Engineer: The target is a discoidin domain-containing protein from Bacteroides thetaiotaomicron: MSELTFNDPENEINNIVPHHAQLFPDLNKDDRQFIQVDEILSSSERNKDFMAKNVLDGSYATRWEATDGEEDSYLSAIFKDSAYIDTMEVRFEYPWKRYFIKVETADDEKNWVAVADYTAEGIEGSPVHIPISKVCKSVKISFLNKPGAAKPSVWELLFY

The starting design is a 94-residue minibinder: QTIYEKVDEFFKERFGEYAADYMPPFKYLVAGLFYLRNGVMFDEDNEEDEKRFERIMEQALNKLKNMSPEEVAKLLSNAYENSRKFLKEIEAAQ

Folding the sequences together gives this model.
């Protein structure tokens, strides 16, 4: 006999959420001024449903995923003109997972300079906010493939 | 229409440009429910786990549809904190 009722998710929700707490601040405080990405490139795309361009569409329904088992997966955002980028916001698909990432900038899309390195300790959560604090033409996020690493999977990438 | 499209539409309809801020809490809630239902952590590389996750997403979404935006926000703020703590404790035990 079934030990659980799958058709009563509100009861299961109450088992996880014992007390009210306000998590979300005043919704009127989001005044970020986004820098438009002109082109988005990736090392690979799992298939046509998981293309790199999905990270720019503002939709939870779509995401980018790298090909399974790729060693050095990346996304590279290219701005129309060099711009001051204060922050890169990465919205990973699985917020409870840990990603081992490196973030680099370039002025010429060729000579990359590291601005953040989480390849040893990893970074967890979604969204994550990575300071860039420089003028650049492009920003690349690279994913280190190592045992236990979360699959490279990103549904939105933002710059401001 | 996929469950992902339904979820995206639901949160955009209720929260507009702030819809994205509710995606991580909602995903944490579903991941917690996945563990309670299946006794194992969601494995994003397992096709059967993904199917189960999507079914739980749909059931959770259907319950949220009967709630006001204020009720959804309160539920998800509680779910975020508790599910995050819960899942970290499970991961540490493995």
């Amino acid at each position: 006999m079934s030990e659980l009722t799958f058709n009563d998710p509100e009861n299961e929700i109450n088992n996880i959420v014992p007390h009210h707490a306000q998590l979300f601040p005043d919704l009127n405080k989001d005044d970020r001024q986004f820098i438009q990405v002109d082109e988005i490139l990736s090392s690979s795309e799992r298939n046509k449903d998981f293309m790199a361009k999905n990270v720019l569409d503002g939709s939870y329904a779509t995401r980018w995923e790298a090909t399974d088992g790729e060693e050095d997966s990346y996304l590279s955002a290219i701005f129309k003109d060099s711009a001051y980028i204060d922050t890169m916001e990465v919205r990973f698909e699985y917020p409870w997972k840990r990603y081992f990432i490196k973030v680099e900038t370039a002025d010429d899309e060729k000579n990359w300079v590291a601005v953040a390195d989480y390849t040893a300790e990893g970074i967890e959560g979604s969204p994550v906010h990575i300071p860039i604090s420089k003028v650049c033409k492009s920003v690349k996020i690279s994913f280190l493939n190592k045992p236990g690493a979360a699959k490279p999977s990103v549904w939105e990438l933002l710059f401001y | 229409q996929t469950i992902y499209e339904k979820v995206d539409e639901f949160f955009k309809e209720r929260f507009g440009e702030y819809a994205a801020d509710y995606m991580p809490p909602f995903k944490y809630l579903v991941a917690g429910l996945f563990y309670l239902r299946n006794g194992v952590m969601f494995d994003e590389d397992n096709e059967e786990d993904e199917k189960r996750f999507e079914r739980i997403m749909e059931q959770a979404l259907n319950k949220l549809k009967n709630m006001s935006p204020e009720e959804v926000a309160k539920l998800l703020s509680n779910a975020y904190e508790n599910s995050r703590k819960f899942l970290k404790e499970i991961e540490a035990a493995q």

What does the site look like?

Analyst: The structures and binding outcomes here all come from computation, not measurement. The site is mostly loops. Binder helix 1 lies against target Tyr60 and Ala61, while helix 2 crosses target Trp155, Pro95 and Trp96. The following binder loop reaches target Tyr94, Lys97 and Lys151, and helices 3 and 4 add further contacts.

Engineer: What does p.Ala20Pro do in binder helix 2?

Analyst: It is predicted to be severely damaging relative to the start. Ala20 rests against target Trp155, whereas the proline design has no reliable placement. Proline lacks a backbone amide hydrogen and may distort this part of the helix.

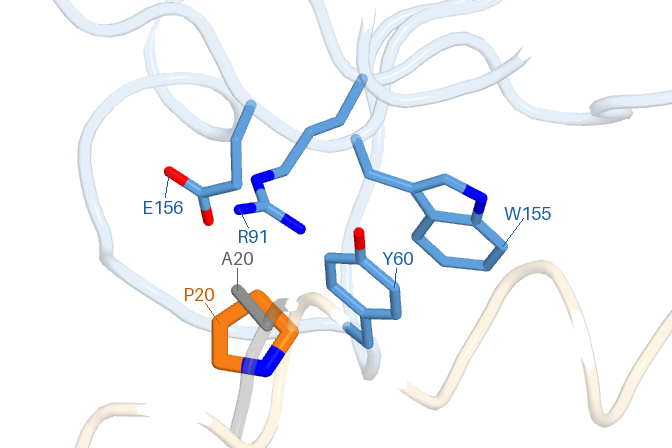
Substitution p.Ala20Pro, old side chain gray and new orange, with target Tyr60, Arg91, Trp155 and Glu156 in blue. Dashes in these pictures mark polar contacts in a single prediction; some don't hold up in repeat predictions, and the text doesn't count them.

Engineer: And p.Glu5Lys, in helix 1?

Analyst: It outperforms the start in silico and becomes the running best. Both side chains lie against target Ala61, and binder Asp21 loses its salt bridge to target Arg91, so the contacts do not explain why reversing this charge helps.

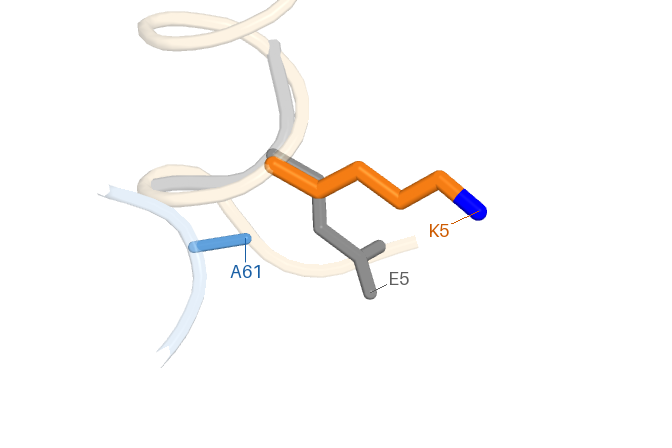
Substitution p.Glu5Lys beside target Ala61.

Engineer: Keeping Lys5, what about p.Arg37Lys in helix 2?

Analyst: It is predicted to improve binding and is carried forward. Arg37 forms a salt bridge with target Glu12, while lysine, still positive but shorter, finds no lasting partner. The binder shifts, and perhaps fits better elsewhere as a result.

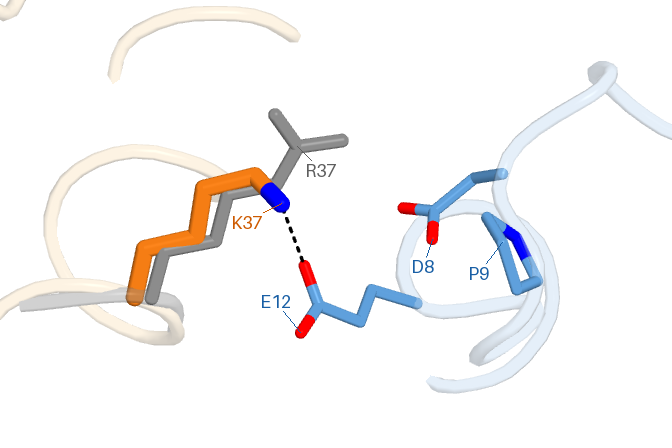
Substitution p.Arg37Lys with target Asp8, Pro9 and Glu12.

Engineer: The running best now has Lys5 and Lys37. How does p.Met23Phe fare in helix 2?

Analyst: It underperforms badly in silico. Either residue touches target Tyr60 and Trp155, but with phenylalanine the binder moves: its Tyr4 leaves target Tyr60 and Ala61 for Trp155, and its Lys5 also leaves Ala61. Flexible methionine probably fits a space that a rigid ring cannot occupy without displacing helix 1.

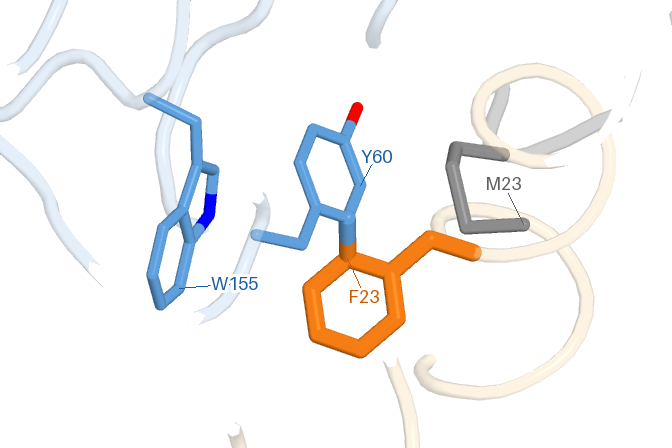
Substitution p.Met23Phe with target Tyr60 and Trp155.

Engineer: What about p.Glu44His, in the binder loop?

Analyst: It is predicted to impair binding greatly. Glu44 nestles against target Tyr94, Lys97 and Lys151, forming a salt bridge with Lys97 and hydrogen bonds with Lys151. The histidine design cannot be placed with confidence, plausibly because this lysine-rich patch needs a negative charge.

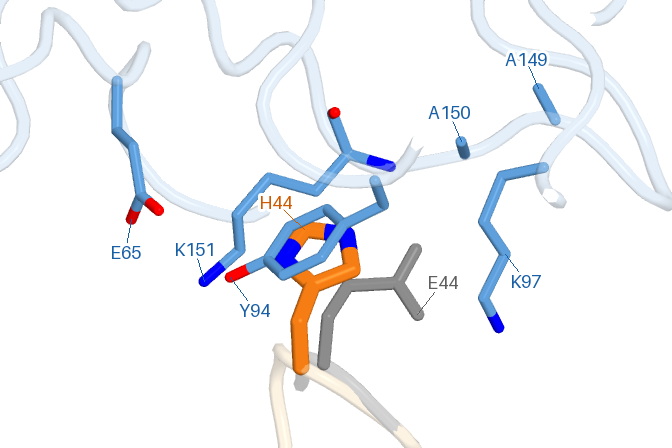
Substitution p.Glu44His overlaid on the earlier pose, with target Tyr94, Lys97 and Lys151.

Engineer: And p.Lys74Glu, in helix 4?

Analyst: It is predicted to be tolerated, without displacing the running best. Lysine grazes target His20, and glutamate grazes target Leu23. After a shift, binder Asp21 hydrogen-bonds to target His20, and binder Pro25 and Tyr80 meet target Leu27, for no net gain. Charge seems unimportant at this peripheral position.

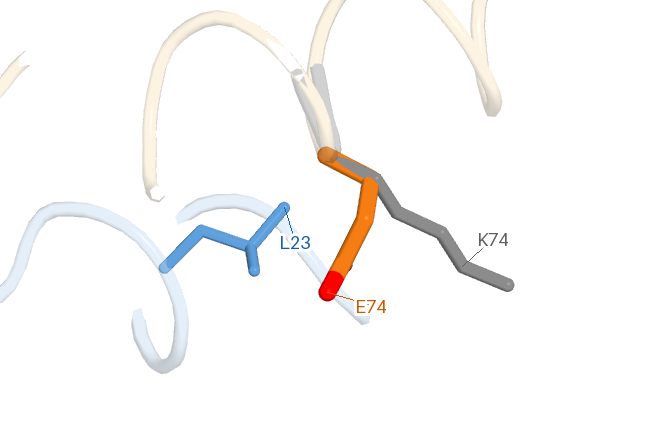
Substitution p.Lys74Glu near target Leu23, with the old binder overlaid on the new pose.

Engineer: What happens with p.Leu29Ile in helix 2?

Analyst: That design underperforms the running best in silico. Leucine sits against target Phe6, while isoleucine only brushes target Ile13, and binder Lys5 slips off target Ala61. Branching closer to the backbone may spoil the reach toward Phe6.

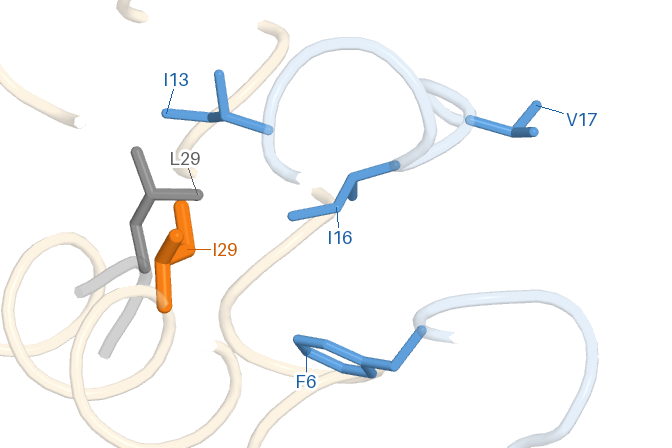
Substitution p.Leu29Ile with target Phe6, Ile13, Ile16 and Val17.

Engineer: And p.Glu50Gln, in helix 3?

Analyst: Predicted binding is about unchanged, so Glu50 stays. Its salt bridge to target Arg46 gives way to a hydrogen bond from glutamine to target Tyr94. The binder shifts and its Glu44 loses the hydrogen bonds with target Lys151, though the new polar contact may partly compensate.

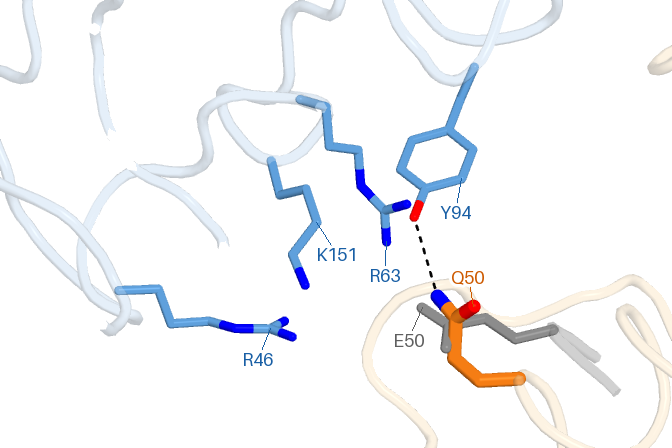
Substitution p.Glu50Gln with target Arg46, Arg63, Tyr94 and Lys151.

Engineer: How does the loop substitution p.Met41Ile do?

Analyst: It is predicted to be highly damaging. Methionine only skims target Trp96, and isoleucine has no stable contact, which hardly explains so large an effect. However, binder Glu44 loses its backbone hydrogen bond to target Lys151, and like charges approach: binder Asp21 to target Glu89, and binder Lys88 to target Arg98. The branched side chain may reshape the loop and move the binder.

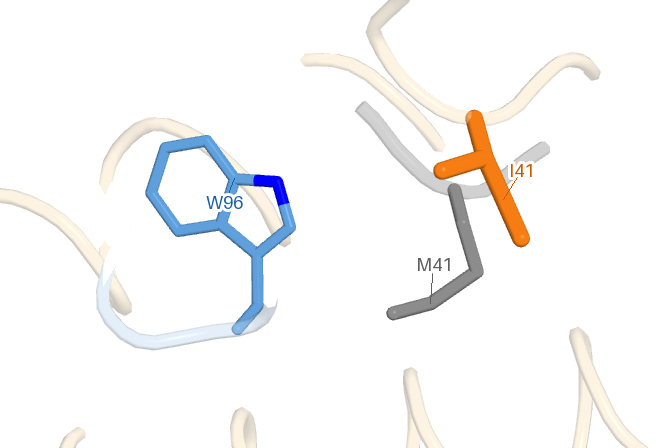
Substitution p.Met41Ile beside target Trp96.

Engineer: What of p.Glu71Phe, in helix 4?

Analyst: It roughly matches the running best in silico and is not kept. The pose shifts, but neither residue holds a target contact, so the ring apparently adds no useful packing.

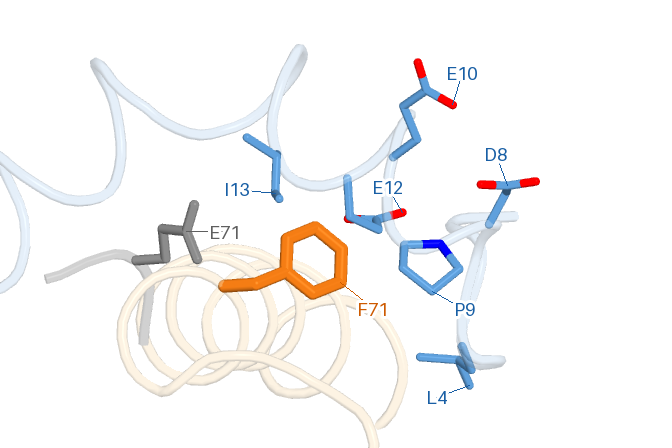
Substitution p.Glu71Phe with target Leu4, Pro9, Glu12 and Ile13.

Engineer: And p.Val7Ser, in helix 1?

Analyst: This is predicted to impair binding sharply. Valine presses against target Tyr60, and the serine design has no dependable pose. A small polar side chain is probably a poor replacement for nonpolar packing on that tyrosine.

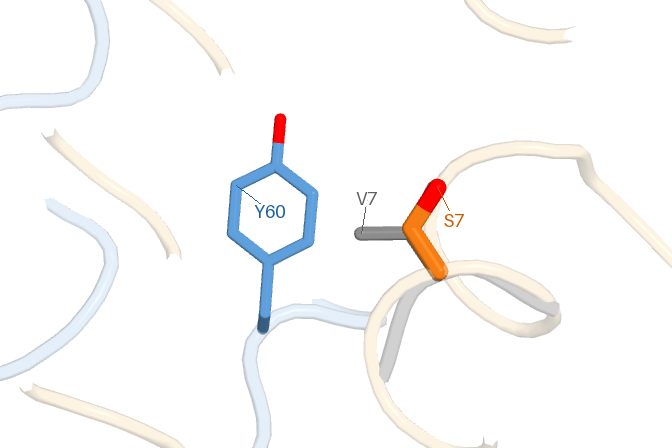
Substitution p.Val7Ser overlaid on the earlier pose, beside target Tyr60.

Engineer: What does p.Lys27Trp do in helix 2?

Analyst: It underperforms by a wide margin in silico. Lys27 lies along target Tyr60 and Pro95, hydrogen-bonds to Tyr60 and the backbone of target Glu93, and pairs with Glu93's charge. Tryptophan instead lies against target Pro95, Trp96 and Trp155, while binder Tyr4 and Val7 come off target Tyr60. Aromatic bulk apparently cannot replace that polar network.

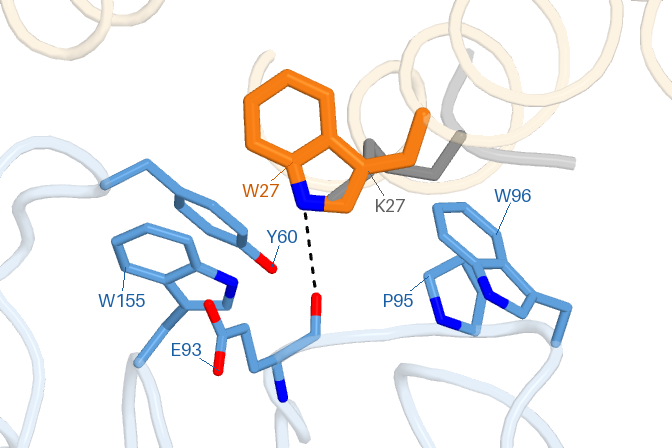
Substitution p.Lys27Trp with target Tyr60, Glu93, Pro95, Trp96 and Trp155.

Engineer: And p.Leu64Pro, in helix 3?

Analyst: It is predicted to be very damaging. Leu64 has no persistent target contact, yet the proline design lacks a credible placement. The likely cause is a disrupted helix within the binder's own fold.

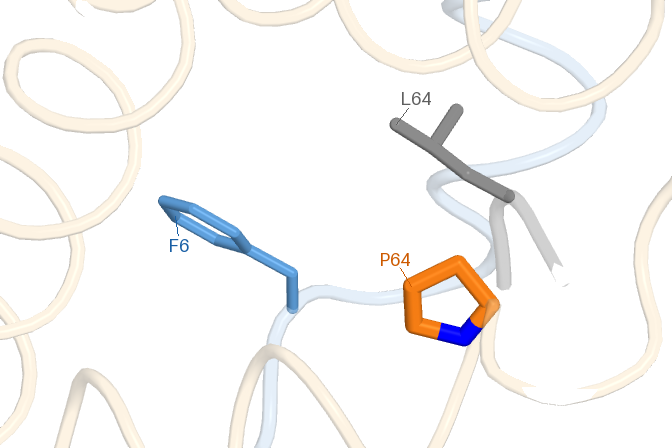
Substitution p.Leu64Pro with target Phe6.

Engineer: How about p.Tyr18Phe, in helix 2?

Analyst: The substitution is predicted to be tolerated, and the running best stands. Tyrosine lightly touches target Leu27 and Asp30, while phenylalanine settles against target His20 in a shifted pose. The hydroxyl looks dispensable.

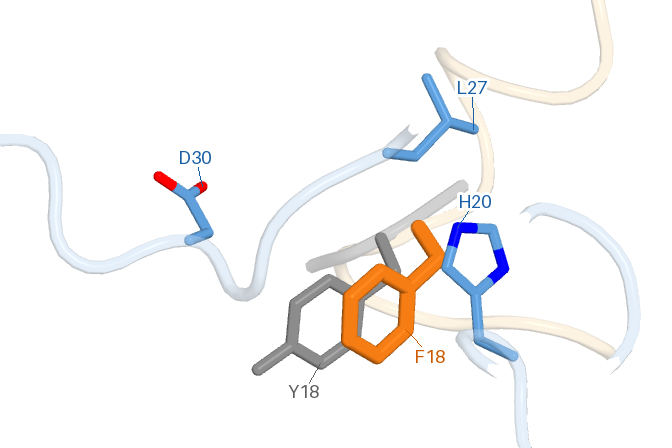
Substitution p.Tyr18Phe with target His20, Leu27 and Asp30.

Engineer: And p.Asp8Tyr, in binder helix 1?

Analyst: It is predicted to impair binding severely. Binder Asp8 fits against target Ser59 and Tyr60, hydrogen-bonding to the serine and to the tyrosine's backbone. The new tyrosine keeps no regular contact, and the binder adopts a different pose. A compact hydrogen-bond acceptor seems to suit this target loop.

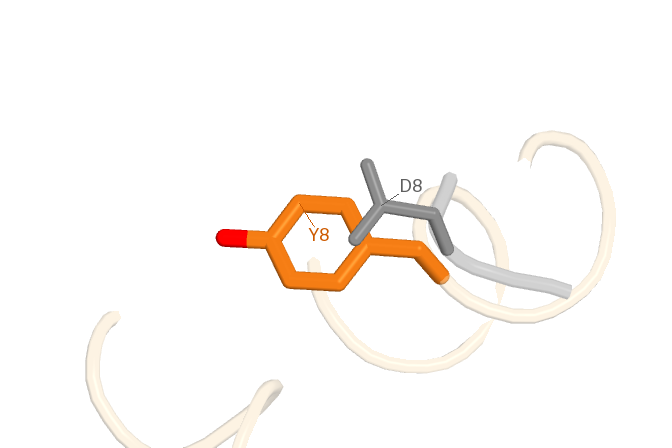
Substitution p.Asp8Tyr, with the old binder overlaid on the new pose.

Engineer: What about p.Tyr18Gly, in helix 2?

Analyst: In silico it greatly underperforms the running best. Tyrosine's contacts with target Leu27 and Asp30 are faint, and glycine still grazes Leu27, so contacts explain little. Since phenylalanine is tolerated, the ring may support the binder's structure, or flexible glycine may loosen the helix.

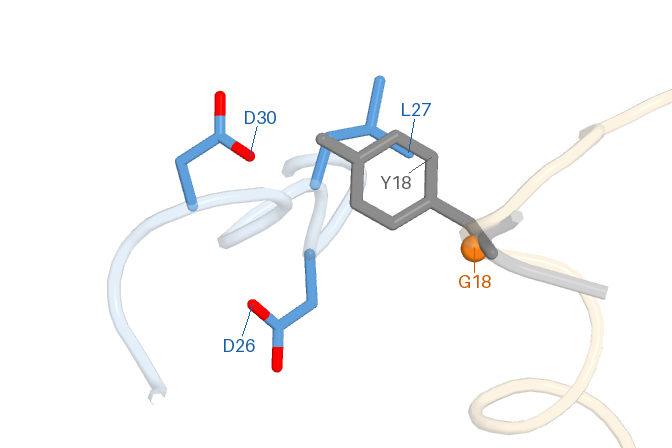
Substitution p.Tyr18Gly with target Asp26, Leu27 and Asp30.

Engineer: Which design is best overall?

Analyst: The one combining p.Glu5Lys and p.Arg37Lys, which far outperforms the start in silico and has a confidently predicted interface: QTIYKKVDEFFKERFGEYAADYMPPFKYLVAGLFYLKNGVMFDEDNEEDEKRFERIMEQALNKLKNMSPEEVAKLLSNAYENSRKFLKEIEAAQ

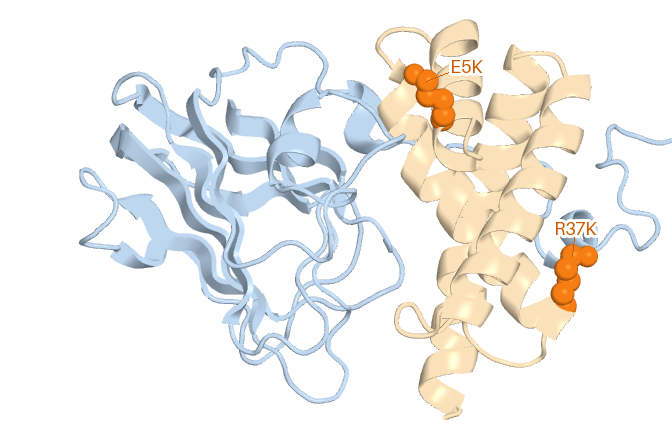
The final complex, target pale blue and binder pale orange, with binder Lys5 and Lys37 as orange spheres.

Engineer: So what does this target want from a binder?

Analyst: The predictions favor a close fit around target Tyr60, supplied by nonpolar Val7, compact hydrogen-bonding Asp8, flexible Met23 and positive Lys27, which also pairs with target Glu93. They favor small Ala20 against target Trp155, Leu29 against target Phe6, and acidic Glu44 by target Lys97 and Lys151. Binder Tyr28, Phe42 and Phe53 surround target Trp96, though no substitution tests them. Lysines at binder positions 5 and 37 are predicted to be advantageous, for reasons the contacts leave unclear.

Binder positions 50, 71 and 74 accept the substitutions tried, and position 18 accepts either tyrosine or phenylalanine. The predictions argue against proline in the helices, glycine at 18, serine at 7, histidine at 44, isoleucine at 29 or 41, and bulky rings at 8, 23 or 27.